The target, a GFA family protein from Acuticoccus: MKSLTGECPCGSLSFGASGPAVWTVFCHCTECRDWSGSPLSLWVGFPSESVVFGGWILWRPGKSIDVMRGFCGKCGAAVIYRDRSMLQEETYVNGLLVHEPDRVKPAGHAFWRERISYIACSDDLPRWEGYSRARRLRLVES

The starting binder, a 114-residue nanobody: QVQLVESGGGLVQVGGSLRLSCVVSGSIFSYDLIGWYRQAPGKRREMVADIDHDGKARYAGSVKGRFTISRDNAKKTSYLQMNNVKPEDTGVYYCRLEGNRIYWGQGTQVTVSS

Computed backbone of the complex, before any changes:
Amino acid sequence: MKSLTGECPCGSLSFGASGPAVWTVFCHCTECRDWSGSPLSLWVGFPSESVVFGGWILWRPGKSIDVMRGFCGKCGAAVIYRDRSMLQEETYVNGLLVHEPDRVKPAGHAFWRERISYIACSDDLPRWEGYSRARRLRLVES
Amino acid sequence: QVQLVESGGGLVQVGGSLRLSCVVSGSIFSYDLIGWYRQAPGKRREMVADIDHDGKARYAGSVKGRFTISRDNAKKTSYLQMNNVKPEDTGVYYCRLEGNRIYWGQGTQVTVSS
């Protein structure tokens, strides 16, 4: 069973996940940009029971009642996105904070229509209109 | 060792009020998000309300305007004030703490009778 570990830049908030990720995705939504200060986010998702955190987490509610976001309480890095809208609750970790981040394999681009237009993405991955795992995906063709 | 203990459940008449408490031990608490969930027989557990460390609260649509969540960080306690209760509010109420792990209480029964 593949394990995945990582930590915030200051090392205070660490994470470990057991078993395979349920999904890995680039997210272009406005909320992810607002909280991260970045044009997009890379999220690696697991069943919530499969992820264990060490250190100080500062939890913030998302705009959706089903979303919670976790930050390192010491350095402020955006580390965690938790979605409790589904029967199986999912917890995502920041894929760029995973040890050896090049091993992360994104499946596509969520919230493609919300993207920052001057940021080009040249990969052949699917582009989706919305939040893909919790709802049926719709491809965006241009 | 983190423990969550709910209290204050019981029988309440339709339109009445009830206050639930969740006392947390073994956690700093003041960084954590704490919330209330409920489960009716044969149904899945559903979120009712939660409140972050700054006191910002969120509510499920079915309880908004009737329930109020609060927290007292000095007592490491969350409260759920239930007003104008309805029969559909009947169920087991659980508190949940978002710390370094997800923690659940054992639950307290609320029964709304006419």
């Amino acid at each position: 069973m593949k394990s995945l570990t990582g930590e915030c830049p200051c090392g205070s908030l660490s994470f470990g996940a057991s078993g395979p990720a349920v999904w890995t995705v680039f997210c272009h939504c406005t909320e992810c940009r607002d909280w991260s200060g970045s044009p997009l986010s890379l999220w690696v998702g697991f069943p919530s029971e499969s992820v264990v955190f060490g250190g100080w987490i500062l939890w913030r509610p998302g705009k959706s009642i089903d979303v919670m976001r976790g930050f390192c309480g010491k350095c402020g890095a955006a580390v965690i996105y938790r979605d409790r809208s589904m029967l199986q609750e999912e917890t995502y970790v920041n894929g760029l904070l995973v040890h050896e981040p090049d091993r992360v394999k994104p499946a596509g681009h969520a919230f493609w229509r919300e993207r920052i237009s001057y940021i080009a993405c040249s990969d052949d991955l699917p582009r989706w209109e919305g939040y893909s795992r919790a709802r049926r995906l719709r491809l965006v063709e241009s | 060792q983190v423990q969550l203990v709910e209290s204050g459940g019981g029988l309440v008449q339709v339109g009445g009020s009830l206050r639930l408490s969740c006392v947390v031990s073994g956690s700093i608490f003041s960084y954590d998000l704490i919330g209330w969930y409920r489960q009716a027989p044969g149904k899945r557990r559903e979120m009712v309300a939660d409140i972050d460390h700054d006191g910002k609260a969120r509510y499920a649509g079915s309880v908004k305007g009737r329930f109020t969540i609060s927290r007292d960080n000095a007592k490491k306690t969350s409260y759920l004030q239930m007003n104008n209760v309805k029969p559909e509010d009947t169920g087991v109420y659980y508190c949940r703490l978002e710390g370094n792990r997800i923690y659940w209480g054992q639950g307290t029964q609320v029964t709304v009778s006419s």

The site centers on target strands carrying V52, F53, I57 through P61, V67, M68 and R82, bordered by loops carrying W56, I65, R84 and E89. It mixes hydrophobic side chains with three arginines, R60, R82 and R84. The nanobody meets it with all three CDR loops and part of its framework.

All structures and outcomes here come from computation, not experiment. Residues are numbered sequentially along each chain, without an antibody numbering scheme. Each candidate makes one or more swaps in the parent, the best design so far, and is compared with it.

Problem: Predicted gain, loss or no change from E98D in the binder's CDR3?

Solution: A predicted gain. D98 does everything E98 did, hydrogen bonding through its backbone to the target's W59, packing against W59 and M68, and forming a salt bridge with R82. Elsewhere, binder R101 picks up target V52, while binder R58 loses a hydrogen bond to the backbone of I65. The shorter acid may hold the same bridge with less flexibility, though the contacts do not settle this. This candidate becomes the parent.

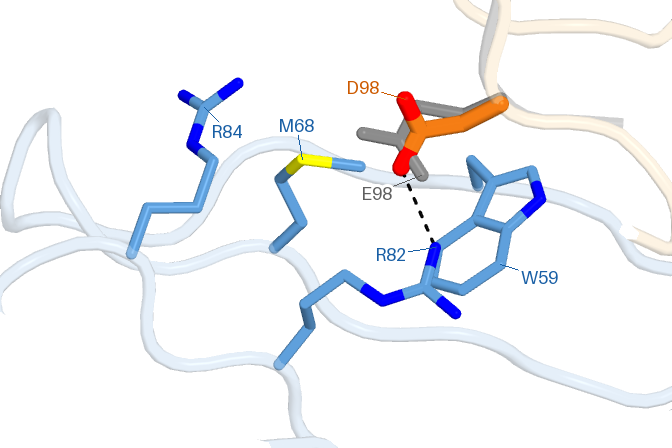
E98D near target W59, M68, R82 and R84, with the old side chain in gray, the new one in orange and target residues in blue. Dashes in these pictures mark polar contacts in a single prediction; the description keeps to bonds found in a majority of the models.

Problem: Is Y59Q, in CDR2, predicted to hurt binding?

Solution: No, predicted binding is essentially unchanged. The binder's Y59 only grazes the target's I65, and glutamine does the same, so the ring seems to contribute little. The parent stays.

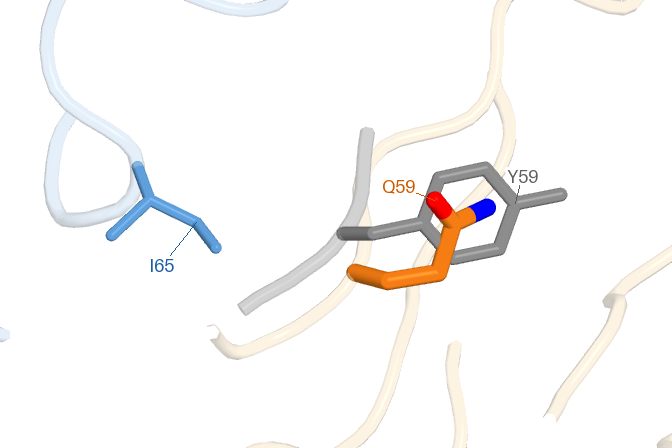
Y59Q beside target I65.

Problem: Determine whether predicted binding rises after R58D in CDR2.

Solution: No, it falls sharply, and the nanobody can no longer be placed with confidence. Binder R58 lies against the target's P61 and I65 and hydrogen bonds to the backbone of G62, S64 and V67. An acid might seem a better neighbor for the target's nearby R84, but aspartate is short and cannot donate those hydrogen bonds. Arginine's reach and donors probably outweigh the charge repulsion. The swap is dropped.

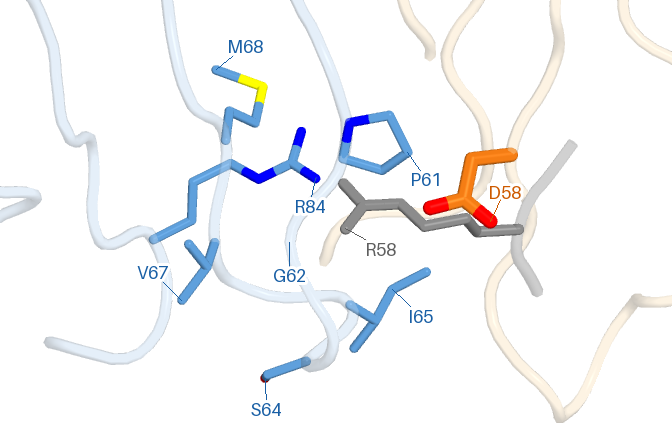
R58D among target P61, G62, S64, I65, V67, M68 and R84.

Problem: Is the modelled interaction likely to be reinforced by Y31R in CDR1 together with G99A in CDR3?

Solution: Yes, likely reinforced. R31 rests on the target's W56, as the tyrosine did, and A99 keeps the backbone hydrogen bond to W59. Binder D98 also no longer sits close to the like-charged target E89. Arginine can stack favorably on tryptophan, and alanine can stiffen a loop, but neither swap can be credited alone. Both pass into the new parent.

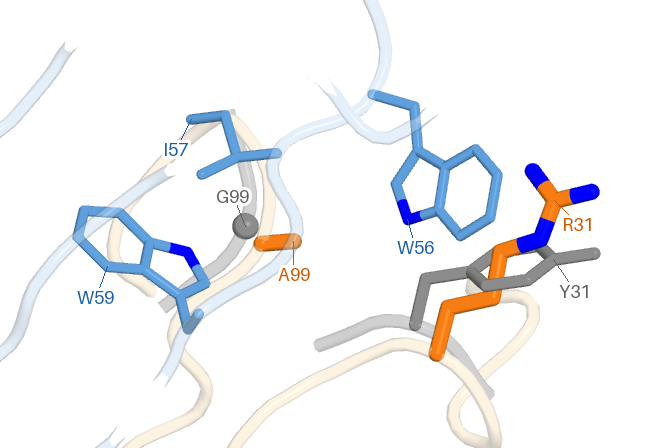
Y31R and G99A with target W56, I57 and W59.

Problem: Are A99Y and I102E, both in CDR3, likely to make the binder stickier in the model?

Solution: No, likely far less sticky, with no reliable pose to inspect. In the parent, A99 bonds through its backbone to the target's W59, and I102 leans on R82. Tyrosine may be too bulky so near the strand, or glutamate may be a poor substitute for isoleucine's packing despite its complementary charge. The two effects cannot be separated, and the parent stays.

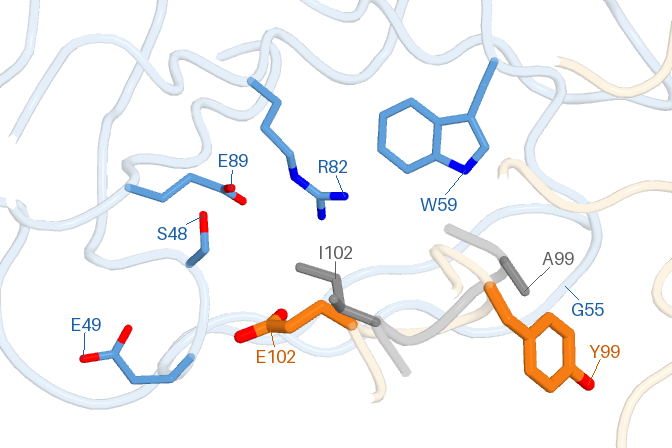
A99Y and I102E with target S48, E49, G55, W59, R82 and E89.

Problem: Predicted gain, loss or no change from R31I in CDR1 plus N100Y in CDR3?

Solution: A large predicted loss. I31 still touches the target's W56, and Y100 adds a backbone hydrogen bond with F53 and packing against G55. However, binder D98 and A99 lose their packing and hydrogen bond, respectively, with W59, and R58 loses its bond to G62. The tyrosine may pull CDR3 out of position, although R31I could also be responsible. Neither is kept.

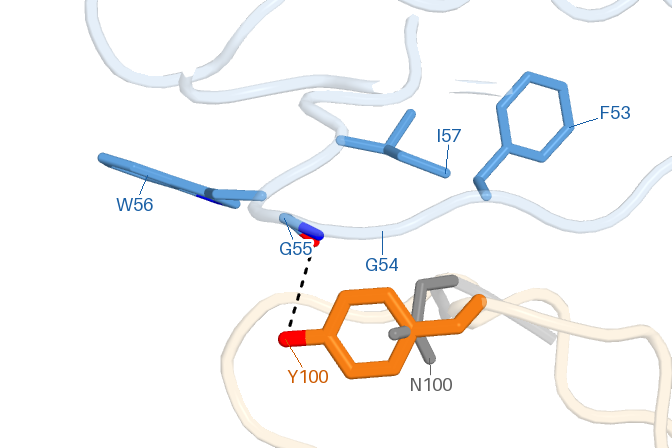
N100Y with target F53, G54, G55, W56 and I57.

Problem: Is D52F, in CDR2, predicted to hurt binding?

Solution: No, it is predicted to help a great deal. Binder D52 paired with the target's R60 in the starting design, but in the current parent it merely brushes W59 and P61. Phenylalanine packs against W59, R60, P61 and M68 at once. A ring plausibly suits this largely nonpolar patch better than an acid that is costly to strip of water.

Other contacts shift too. Binder N100 gains a backbone hydrogen bond with target F53, R58 trades its bond to G62 for one to I65, and D98 leaves M68 and is again close to E89. This candidate becomes the parent.

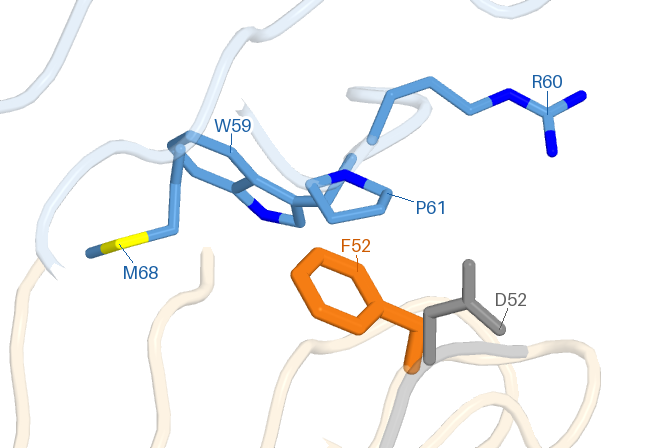
D52F with target W59, R60, P61 and M68.

Problem: Determine whether predicted binding rises after R101M in CDR3.

Solution: No, it stays flat. Methionine lies against the target's V52 just as arginine did. The contact probably needs only a stretch of nonpolar chain, which both supply. The parent keeps R101.

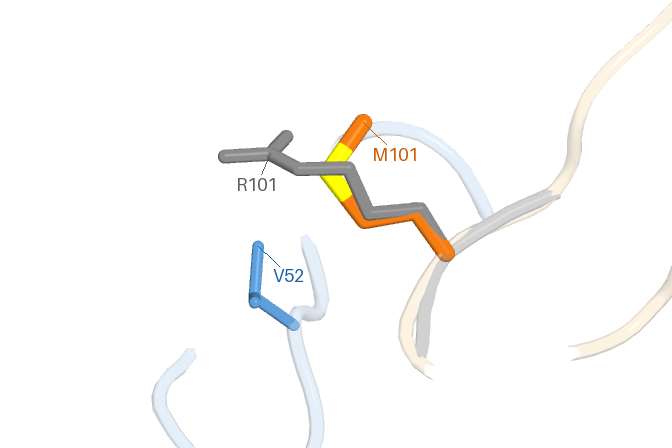
R101M beside target V52.

Problem: Is the modelled interaction likely to be reinforced by Y59R in CDR2?

Solution: No, likely left as is. Arginine, like tyrosine, makes only glancing contact with the target's I65, and its charge finds no partner on the target. The parent stays.

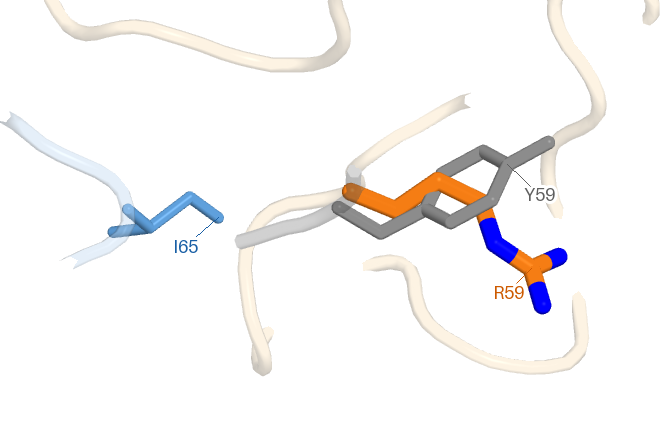
Y59R beside target I65.

Problem: Is D98V, in CDR3, likely to make the binder stickier in the model?

Solution: No, likely far less sticky. Valine still packs on the target's W59, but the salt bridge to R82 and the backbone hydrogen bond to W59 disappear. Binder L33 also loses touch with W59. Escaping the repulsion from target E89 does not make up for this. Since both aspartate and glutamate form the bridge, an acid here appears to anchor CDR3. D98 stays.

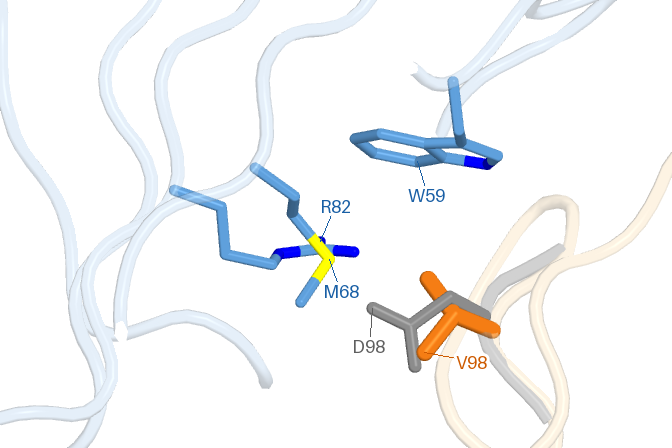
D98V with target W59, M68 and R82.

Problem: Predicted gain, loss or no change from Y59D in CDR2?

Solution: No predicted change. Aspartate, too, hardly reaches the target's I65. With aromatic, neutral polar, positive and negative side chains all faring alike, binder position 59 seems to lie outside the working interface. The parent is unchanged.

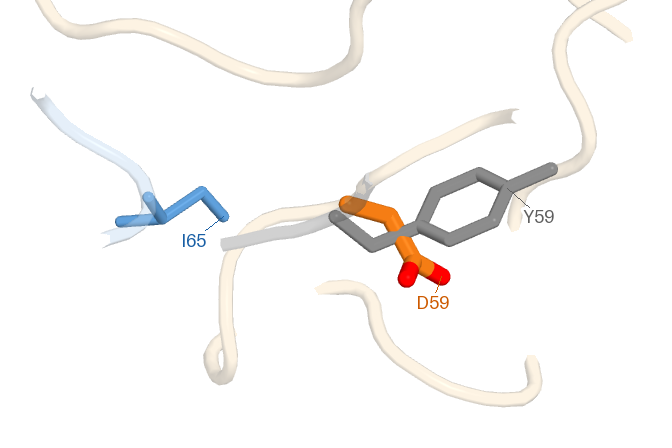
Y59D beside target I65.

Problem: Are H53F in CDR2 and A99G in CDR3 together predicted to hurt binding?

Solution: No, predicted binding is essentially unchanged. F53 in the binder keeps histidine's contact with the target's L58 and adds one with R60. In this parent, A99 only skims target I57 and W59, and glycine skims just I57. Either both swaps matter little or their effects cancel. Neither is carried forward.

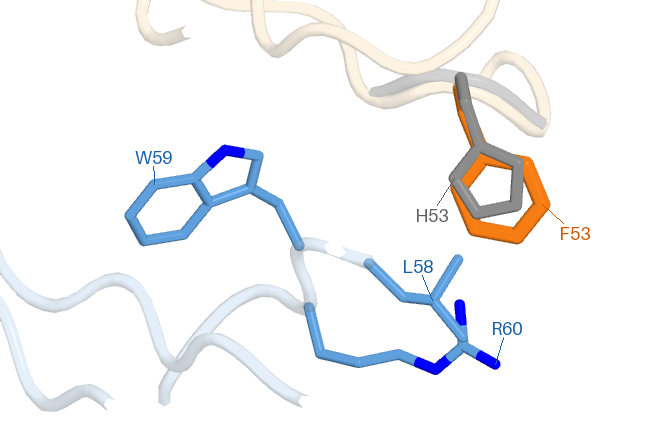
H53F with target L58, W59 and R60.

Problem: Determine whether predicted binding rises after R31Y in CDR1 plus N100D in CDR3.

Solution: No, it stays flat. Y31 has no lasting contact with the target, whereas R31 rested on W56. Its CDR1 neighbors engage instead: F29 meets target G55, and D32 packs against W59 and bonds to its backbone. These contacts may offset the loss of W56 and of binder H53's contact with L58. D100 keeps the bond with target F53, which runs between backbones and needs no particular side-chain group. The parent stays.

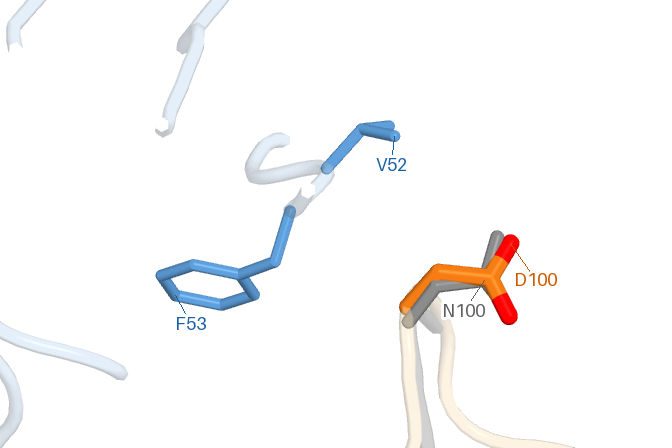
N100D with target V52 and F53.

Problem: Is the modelled interaction likely to be reinforced by R31I in CDR1 with R96H in CDR3?

Solution: No, likely badly undermined. I31 keeps the contact with the target's W56, but H96 gives up arginine's salt bridge to E89 and only brushes R84. That lost bridge is a plausible cause, even though repulsion from R82 goes with it. Still, both candidates carrying R31I fare poorly, so the isoleucine cannot be cleared. Both swaps are dropped.

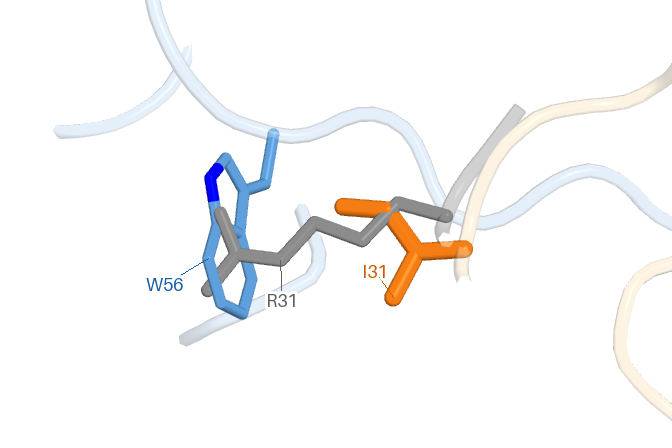
R31I beside target W56.

Problem: Are D54E in CDR2 and D98R in CDR3 likely to make the binder stickier in the model?

Solution: No, likely far less sticky, and no trustworthy pose emerges. D54E preserves the charge that pairs with the target's R60. D98R puts a long positive side chain where an acid bridged to R82. Given the result for D98V, that reversal is the likelier cause, though this pair does not isolate it. The parent stays.

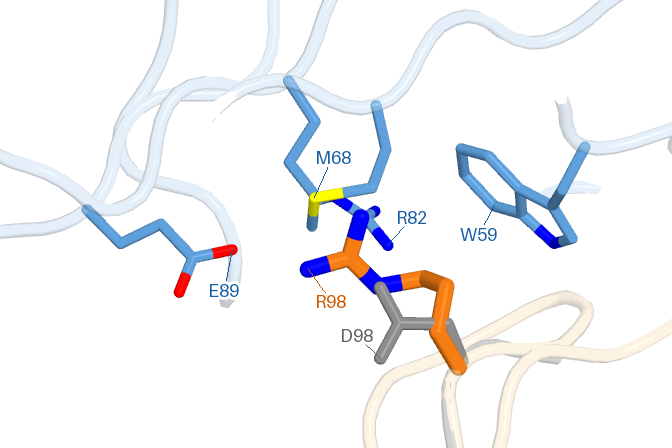
D98R, laid onto the parent's pose, with target W59, M68, R82 and E89.

Problem: Predicted gain, loss or no change from D54K in CDR2?

Solution: No predicted change. The salt bridge to the target's R60 vanishes, and lysine settles on nothing in its place. The bridge evidently adds little, perhaps because water competes for it and a flexible lysine can turn away. The parent keeps D54.

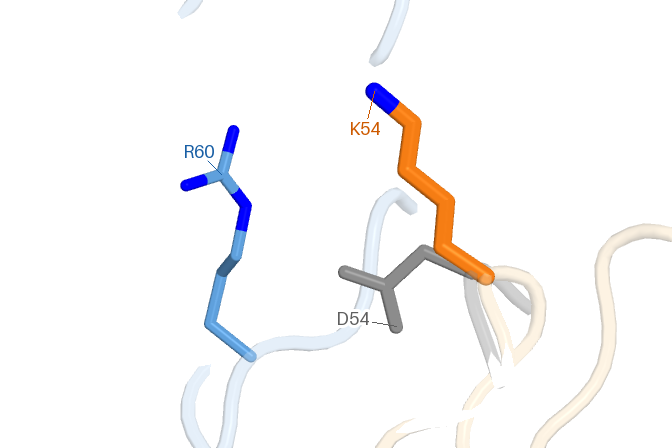
D54K beside target R60.

Problem: Are D54I in CDR2 and N100D in CDR3 together predicted to hurt binding?

Solution: No, predicted binding is essentially unchanged. I54 replaces the salt bridge to the target's R60 with packing against it, and D100 again keeps the backbone bond with F53. This fits a tolerant position 54. Neither swap is adopted.

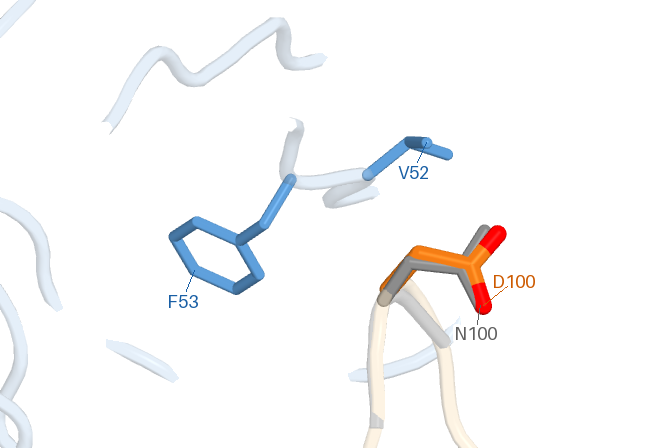
N100D with target V52 and F53.

The best design overall is the D52F candidate, which also carries E98D, Y31R and G99A. Its interface is modelled with confidence, and it is predicted to bind far better than the starting nanobody.

Its sequence: QVQLVESGGGLVQVGGSLRLSCVVSGSIFSRDLIGWYRQAPGKRREMVADIFHDGKARYAGSVKGRFTISRDNAKKTSYLQMNNVKPEDTGVYYCRLDANRIYWGQGTQVTVSS

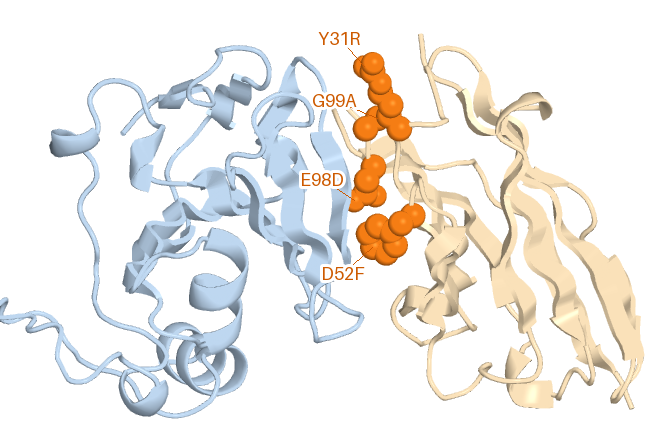
The whole final complex, with the target in pale blue, the binder in pale orange and the side chains that differ from the start as orange spheres.

The predictions favor a binder with three main anchors. Position 52 wants a phenylalanine ring against the target's W59, R60, P61 and M68. Position 58 wants arginine, reaching the backbone of the target's S64, I65 and V67. Position 98 wants an acid, preferably aspartate, paired with target R82. Binder R96, which bridges to E89, and R31, which rests on W56, are worth keeping on less direct evidence. Binder Y37 and D50 engage R84 but go untested.

There is more freedom at binder positions 54, 59 and 101, and apparently for phenylalanine at 53 and aspartate at 100. The predictions argue against an acid at 58 or removing the acid at 98. They also counsel caution over isoleucine at 31, histidine at 96, tyrosine at 99 or 100 and glutamate at 102, each seen only in paired swaps. Despite the site's arginines, matching charges is not enough: the favored design combines well-placed salt bridges with backbone hydrogen bonds and close nonpolar packing.